A nanobody against a Eubacteriales sigma factor

The starting design is a nanobody that lies across the helices of a sigma factor from Eubacteriales, touching it with all three CDR loops and part of its framework. The structures and binding effects described here, however plausible, are computed predictions and not measurements.

Target sequence: MGYSQSALVEGIKNKDVLAYEYMINKYTKTIYCLAYNILCQSLNREDIEECVSDVFLDAWVKINDFDQEKGNFRTWLLILTKCKALIYKRKKVLQMLLLSKD

Starting nanobody: QVQLVESGGGLVQAGGSLRLSCAASGATSGIRIMTWFRQAPGKEREFVAAVGRYGSITTYLPSVKGRFTISRDNAKNTVYLQMSSLKPEDTAVYYCGGYAFNGSVFDGVKTYWGQGTQVTVSS

Folding the sequences together gives this model.
Amino acid sequence: MGYSQSALVEGIKNKDVLAYEYMINKYTKTIYCLAYNILCQSLNREDIEECVSDVFLDAWVKINDFDQEKGNFRTWLLILTKCKALIYKRKKVLQMLLLSKD
Amino acid sequence: QVQLVESGGGLVQAGGSLRLSCAASGATSGIRIMTWFRQAPGKEREFVAAVGRYGSITTYLPSVKGRFTISRDNAKNTVYLQMSSLKPEDTAVYYCGGYAFNGSVFDGVKTYWGQGTQVTVSS
């Protein structure tokens, strides 16, 4: 049916395709909701979905930074989501400022 | 549907180079992450590399980092794996993969796999 947190984290560390697919299916709604709350007045749905995709790729890149003895994986993903969404928001604000000066 | 077709495999001597290609066709605009995996006989499928849609985020199997480069050309719907300094332990069937949201983010993930291309590195 699913993964325990420890099995999921180990699968992602080992770059297991099924673990990665499980993570995306389990957490996409949660990640999207946070990203949407940060970005909805700045970016369209397609760009917000791209941000969500980048969060999952970041998780894959950075999984060895996660300490499951001291933290909750869902919370760690939300931290990555907030960071990535704020980067997307800053890029959009800069683009709009540059276009307004032209 | 999306169809992935790998090419560029072959026989090469240790220290040599190959460039693998993975051409995507069909409804390809939804593919967010492209990957390469490999599988040697009698072994489990092993991750090699991944790249996000716009190419700025990449990750690699540690043993190939610095030797392999993944890149993506969205105009051609093609992902590449440039392999250099090849070793006999790189011998495997290399598979291209893709991940997309199944319509909307709320409908889950759709994954796609190619048929594989053989890479053989002789000593």

Numbering is sequential along each chain, with no antibody scheme applied. Binder Arg32 in CDR1 and Arg53 in CDR2 form salt bridges with an acidic patch made of target Glu46, Glu49 and Glu50. Framework residues Phe37, Phe47 and Trp113 cover a hydrophobic area around target Val17 and Trp60, while CDR3 stretches from target Tyr20 and Glu21 to Tyr32 and Val52. Each mutant is made from the best design so far, the incumbent, and compared with it. Its mutations are kept only if it replaces the incumbent.

As a result of I57V, predicted affinity is neither gained nor lost. This CDR2 side chain rests against target Asp54 and Leu57 both before and after, so the extra carbon of isoleucine appears to contribute little. The starting design remains the incumbent.

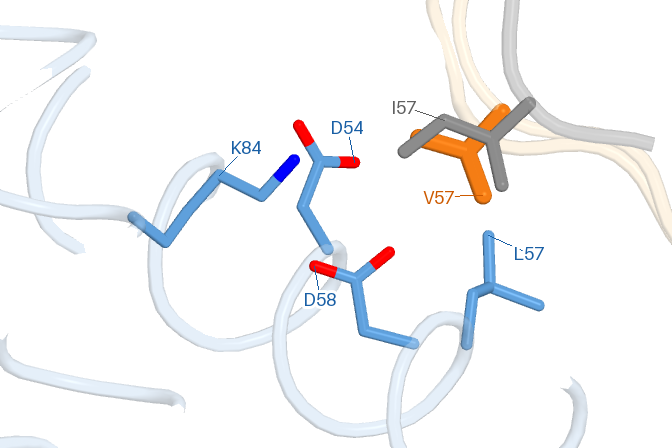
The I57V site with target Asp54, Leu57, Asp58 and Lys84, showing the old side chain in gray, the new in orange and target residues in blue. Dashes in these pictures mark polar contacts in a single prediction; the discussion ignores those that don't recur across predictions.

For the mutant combining Y99F and N102S, the computed verdict is beneficial, and it becomes the incumbent. In CDR3, Tyr99 lies against target Tyr20 and Glu21, whereas Phe99 meets Val17, Tyr20 and Trp60. Losing the hydroxyl plausibly suits the ring to these hydrophobic neighbors. Binder residue 102 makes no lasting contact in either form, but the gain cannot be assigned to one mutation alone.

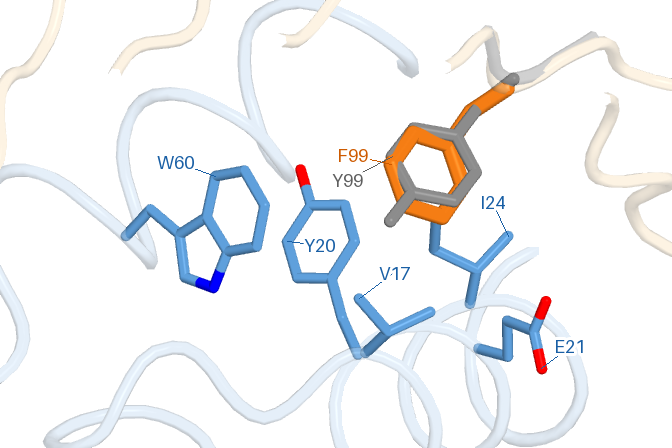
The Y99F site with target Val17, Tyr20, Glu21, Ile24 and Trp60.

Once G52K and S104D are made, the binder is expected to grip more loosely than the incumbent. Both original residues only graze the target. Lys52 in CDR2 now forms salt bridges with target Glu50 and Asp54, and Asp104 in CDR3 pairs with target Arg45. However, binder Arg53 loses target Glu46, and binder Arg32 and Tyr54 lose packing. The new ion pairs may not repay the disturbance to their neighbors.

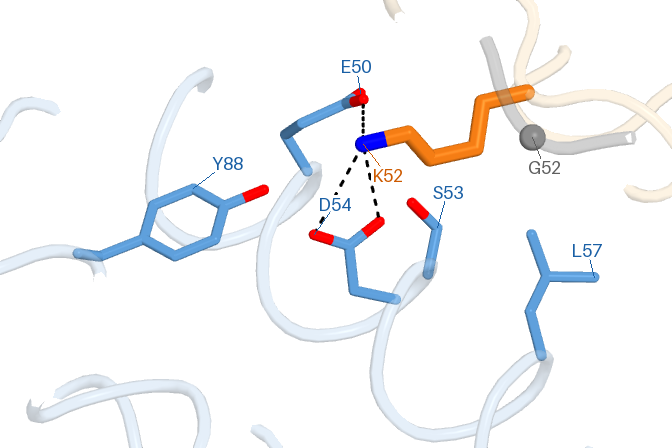
The G52K site with target Glu50, Ser53, Asp54 and Leu57.

Given R32K and V105I, the expected binding is diminished. Lys32 still touches target Ser53 but lacks the arginine's salt bridges to Glu46, Glu49 and Glu50. Ile105 in CDR3 keeps target Thr28 and adds Tyr32. Arginine's broad guanidinium group may span the acidic patch better than lysine's amine, although the two mutations are not tested separately.

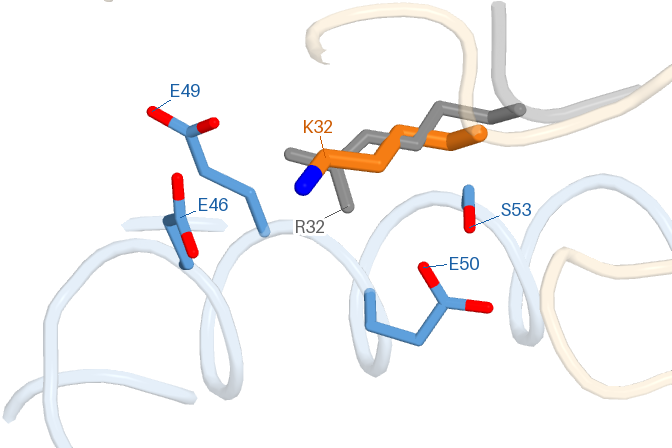
The R32K site with target Glu46, Glu49, Glu50 and Ser53.

In the model, V109A seems unfavorable to binding. This CDR3 residue keeps its backbone hydrogen bond to target Asn25, but alanine no longer reaches Glu21 or Ile24, and binder Phe101 also loses Ile24. The valine's branches probably hold a small hydrophobic cluster together.

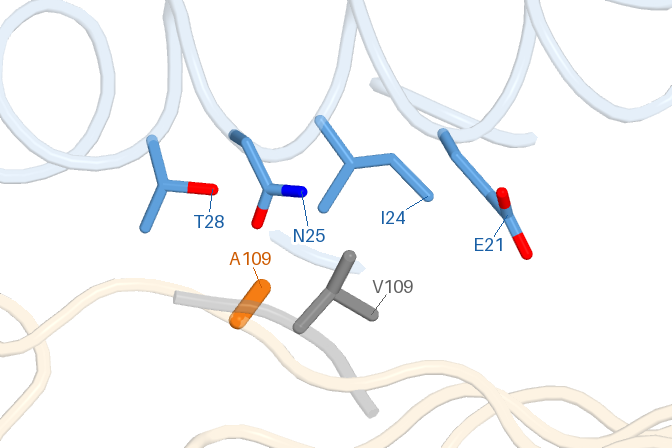
The V109A site with target Glu21, Ile24, Asn25 and Thr28.

As a result of R53Y, predicted affinity falls. Binder Arg53 pairs with target Glu46 and Glu50, whereas tyrosine only brushes Glu50. Binder Arg32 loses its bridge to Glu46 as well. A neutral ring appears to be a poor substitute for a positive charge beside these carboxylates.

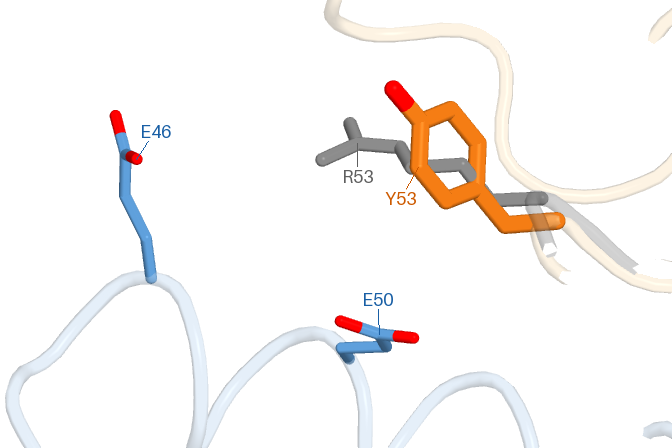
The R53Y site with target Glu46 and Glu50.

The computed verdict on G103E is detrimental. Gly103 in CDR3 makes a backbone hydrogen bond to target Arg45. Glutamate loses it and, despite its complementary charge, finds no stable partner. It may alter the turn of the loop, or be unwelcome so near the acidic patch.

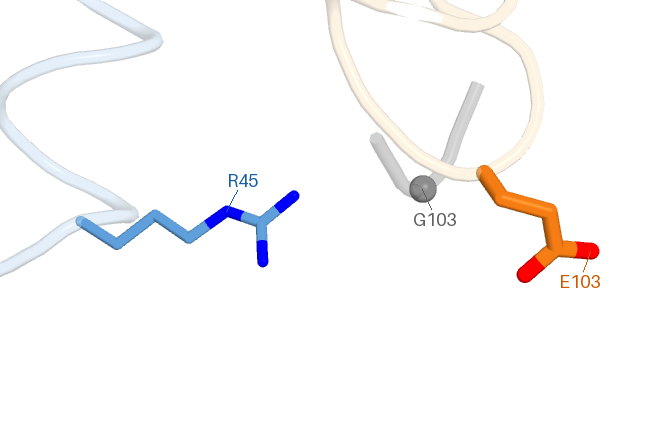
The G103E site with target Arg45.

Once V51Y is made, the modelled grip is looser than the incumbent's. Val51 in CDR2 hardly reaches target Leu57, and tyrosine makes no persistent contact. Binder Arg32 and Arg53 both lose their bridges to target Glu46, suggesting that the bulky ring acts indirectly by disturbing the loops.

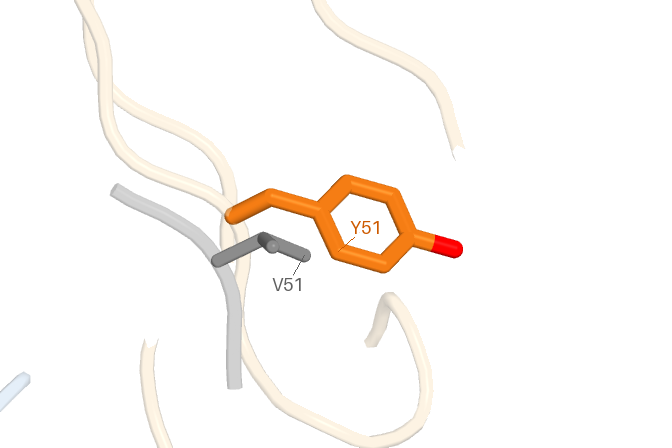
The V51Y site, with no target residue near enough to draw.

Given T111D, the model expects greatly diminished binding. Thr111 in CDR3 forms a hydrogen bond with target Glu21, and aspartate puts a negative charge beside that same carboxylate. Exchanging an attraction for a repulsion probably explains the size of the loss.

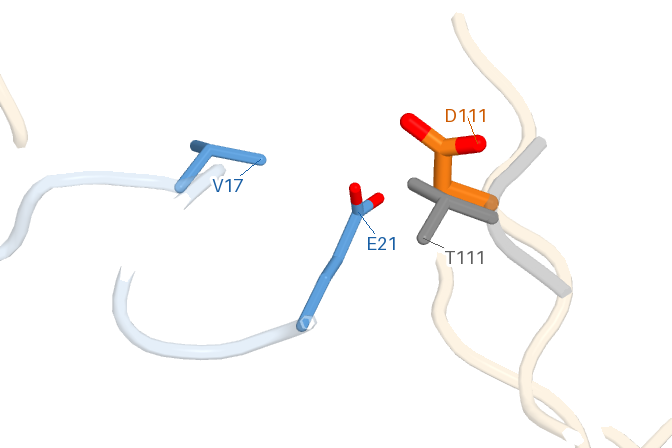
The T111D site with target Val17 and Glu21.

Placed in the incumbent, I33L seems unfavorable to predicted binding. In the incumbent, Ile33 of CDR1 leans on target Tyr20, while leucine lies against Ser53 and Leu57 instead. The two side chains are equal in size, so the difference likely comes from where they branch.

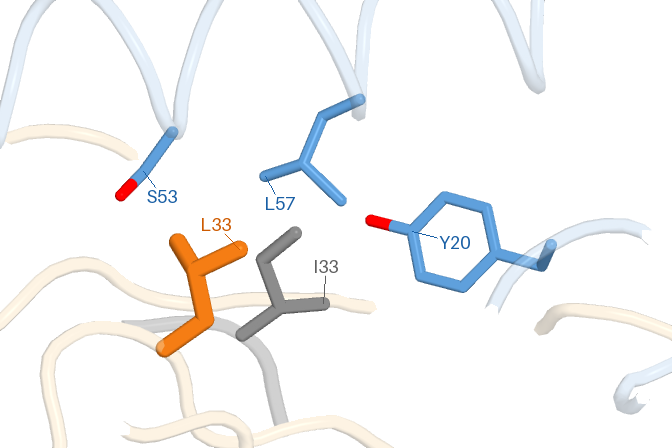
The I33L site with target Tyr20, Ser53 and Leu57.

As a result of F106H, computed affinity drops. Phe106 in CDR3 lies along target Lys29, whereas histidine meets Tyr32, and binder Thr35 loses contact with target Trp60. The smaller, more polar ring may be a poorer cover for the hydrocarbon stem of the lysine.

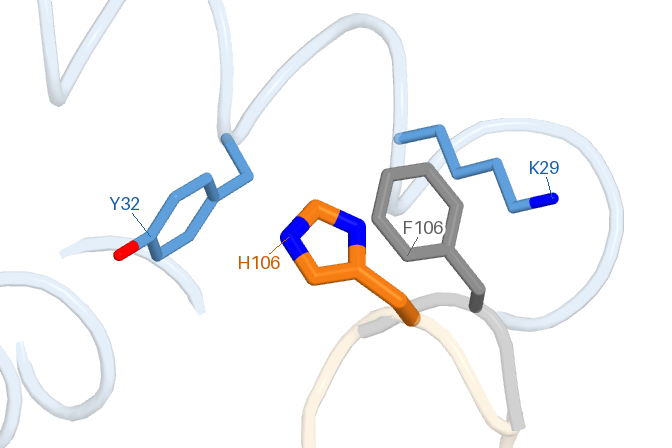
The F106H site with target Lys29 and Tyr32.

For I33P, the predicted verdict is detrimental. Proline gives up target Tyr20 without finding another partner, and the nanobody shifts on the target. Binder Met34 and Arg45 gain contacts, but binder Arg32 loses target Glu46 and Ser53, and Thr35 loses Trp60. Together with the leucine result, this suggests that isoleucine's shape helps seat CDR1.

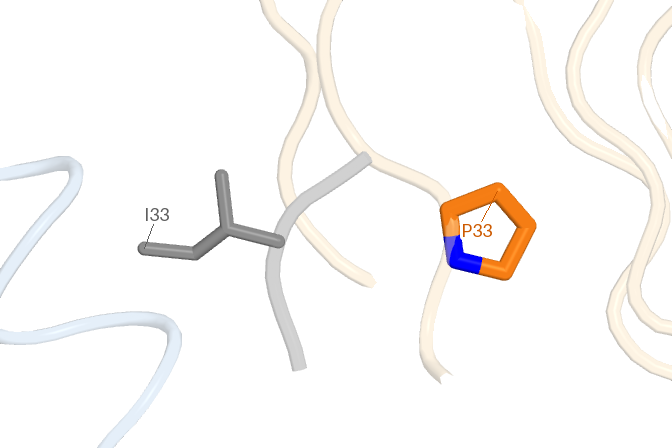
The I33P site with the old binder laid onto the new pose and no target residue near enough to draw.

Once T59I is made, the binder is predicted to hold the target more loosely. Thr59 in CDR2 touches target Val61, and isoleucine adds Leu57 and Trp60. The added hydrophobic contact looks helpful, so the contacts do not explain the loss.

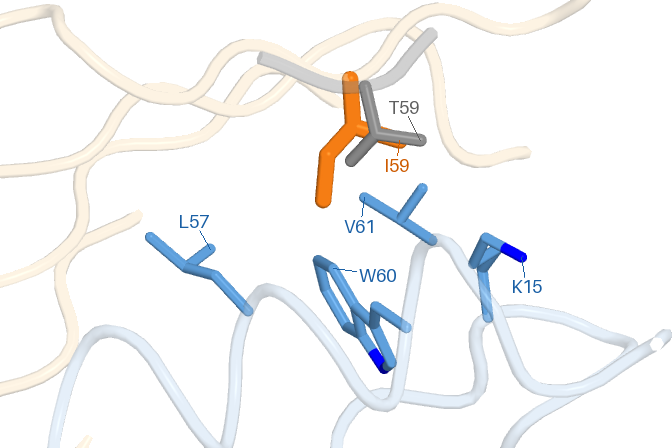
The T59I site with target Lys15, Leu57, Trp60 and Val61.

Given Y54S, the expected binding is improved, and this mutant becomes the incumbent. Tyr54 in CDR2 presses against target Glu50, which serine scarcely touches, and binder Ile33 gains contact with target Leu57. Removing the ring may relieve crowding at the acidic patch or leave the carboxylate better hydrated.

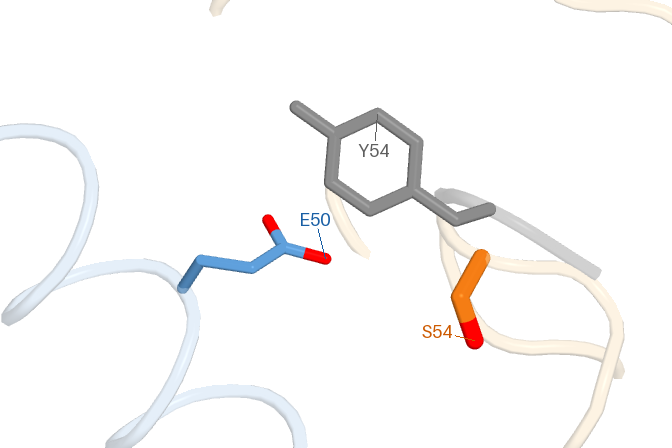
The Y54S site with target Glu50.

In the model, G103P seems favorable to binding, and it is carried into a new incumbent. Glycine's backbone hydrogen bond to target Arg45 gives way to a proline ring nestled against Tyr32, Glu49 and Val52. Binder Ser104 gains target Tyr32 and Arg45, and the backbone of binder Ser54 bonds to Glu50. Closer packing and a stiffer loop plausibly outweigh the bridges to target Glu46 that binder Arg32 and Arg53 lose.

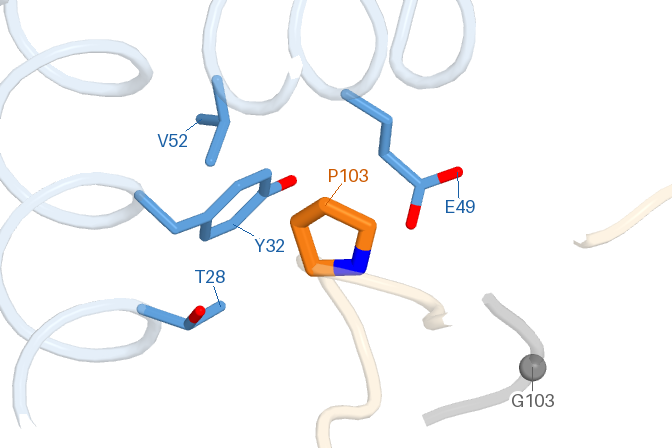
The G103P site with target Thr28, Tyr32, Glu49 and Val52, the old binder laid onto the new pose.

As a result of F99R, a great deal of predicted affinity is lost. Phe99 sits among target Val17, Tyr20, Glu21 and Trp60, while arginine touches only Ile24 and forms no salt bridge with Glu21. Binder Phe101 also loses target Ile24 and Phe56. This site appears to want a nonpolar ring despite the nearby acid.

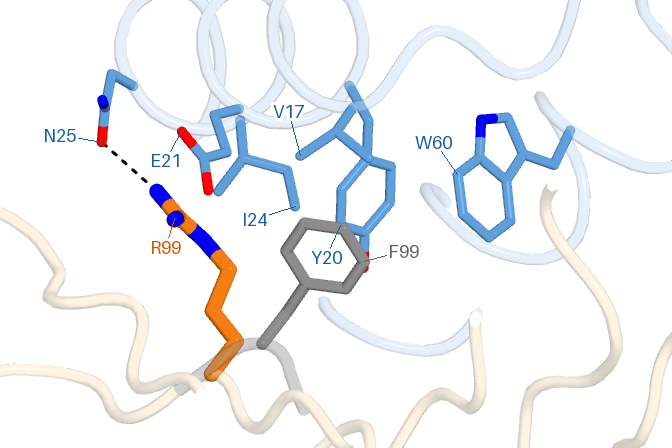
The F99R site with target Val17, Tyr20, Glu21, Ile24 and Trp60.

For R32N with I57L, the computed verdict is inconsequential, and the incumbent stays. Asn32 keeps target Ser53 but loses the bridges to Glu49 and Glu50. Binder Leu57 keeps target Asp54 and Leu57 and adds Asp58. Binder Arg53 and Ser54 trade their polar bonds with target Glu50 for hydrogen bonds to Asp54. These new contacts may compensate, so the arginine is not indispensable in every setting.

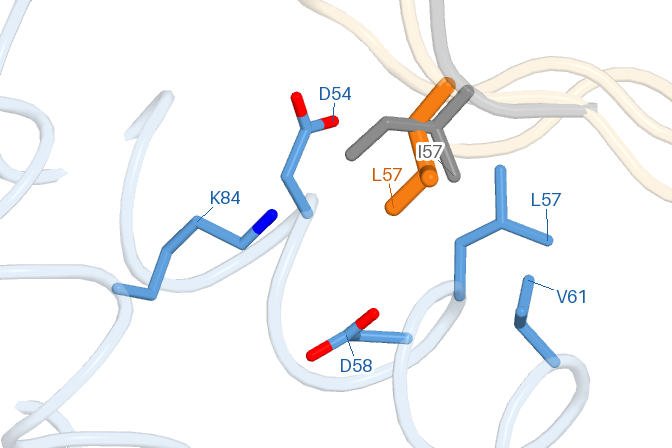
The I57L site with target Asp54, Leu57, Asp58 and Val61.

Once P103Y is made, the expected grip is looser than the incumbent's. Tyrosine keeps target Tyr32 and Glu49, and adds Lys29 and a backbone hydrogen bond to Glu49, but it leaves Val52. Binder Ser104 loses its packing on Tyr32 and Glu49 and a hydrogen bond to the latter. The compact proline probably positions its neighbor better.

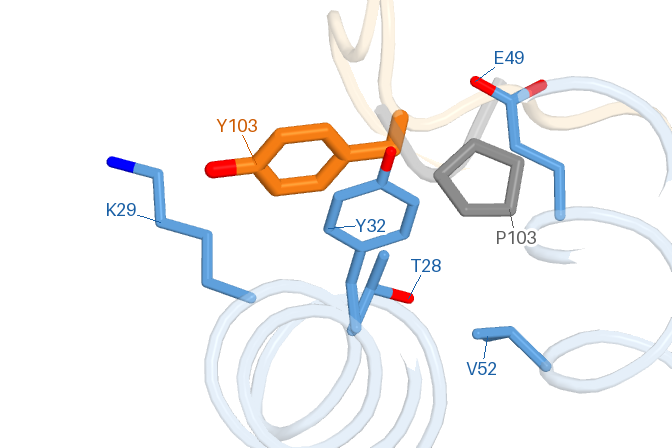
The P103Y site with target Lys29, Tyr32, Glu49 and Val52.

Given F101S and S102A, the model expects sharply diminished binding. Phe101 in CDR3 fits against target Ile24, Ser53 and Phe56, while Ser102 only skims Glu49. Neither replacement holds a contact, and binder Phe99 and Pro103 each lose some packing. Removal of the ring is the likelier cause, though no mutant isolates it.

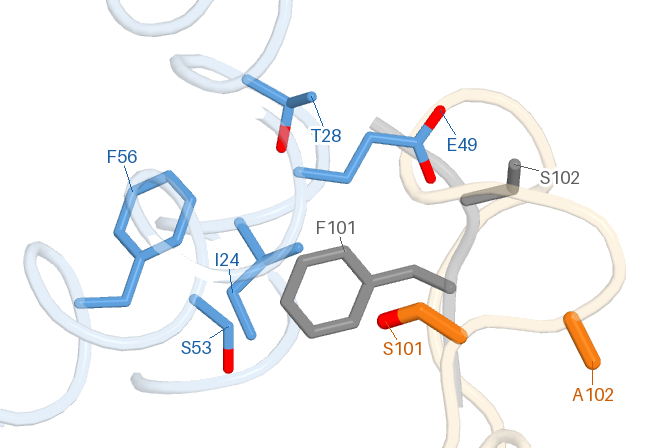
The F101S and S102A sites with target Ile24, Glu49, Ser53 and Phe56.

The best design overall carries Y54S, Y99F, N102S and G103P. It is predicted to bind far better than the starting nanobody, and its interface is modelled with confidence.

Final nanobody: QVQLVESGGGLVQAGGSLRLSCAASGATSGIRIMTWFRQAPGKEREFVAAVGRSGSITTYLPSVKGRFTISRDNAKNTVYLQMSSLKPEDTAVYYCGGFAFSPSVFDGVKTYWGQGTQVTVSS

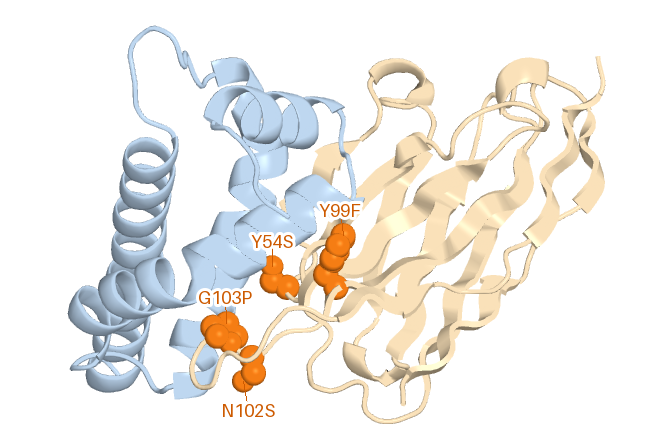
The whole final complex, with the target in pale blue, the binder in pale orange and side chains that differ from the start as orange spheres.

Against this target, the predictions favor a well-fitted nonpolar center. Binder Phe99 and Phe101 supply rings for the surface formed by target Val17, Tyr20, Ile24, Phe56 and Trp60, supported by the framework aromatics and the branched Ile33 and Val109. Farther along CDR3, they favor a compact proline at 103 against target Tyr32 and Val52, and phenylalanine at 106 along target Lys29. The target's acids call for a neutral hydrogen-bond donor at binder position 111, facing Glu21, and arginine at 53 with a small serine at 54, facing Glu50. Binder Arg32 also suits the acidic patch, though it can be replaced in at least one combination, and binder position 57 appears to tolerate other aliphatic side chains.

The predictions disfavor, most strongly, a negative charge at binder position 111, arginine at 99, and the paired replacement of Phe101 and Ser102. They also argue against reshaping Ile33, trimming Val109, or putting tyrosine at 51 or 103. Added contacts alone are a poor guide, since mutants with new salt bridges at 52 and 104, or more hydrophobic contact at 59, are still predicted to bind less well.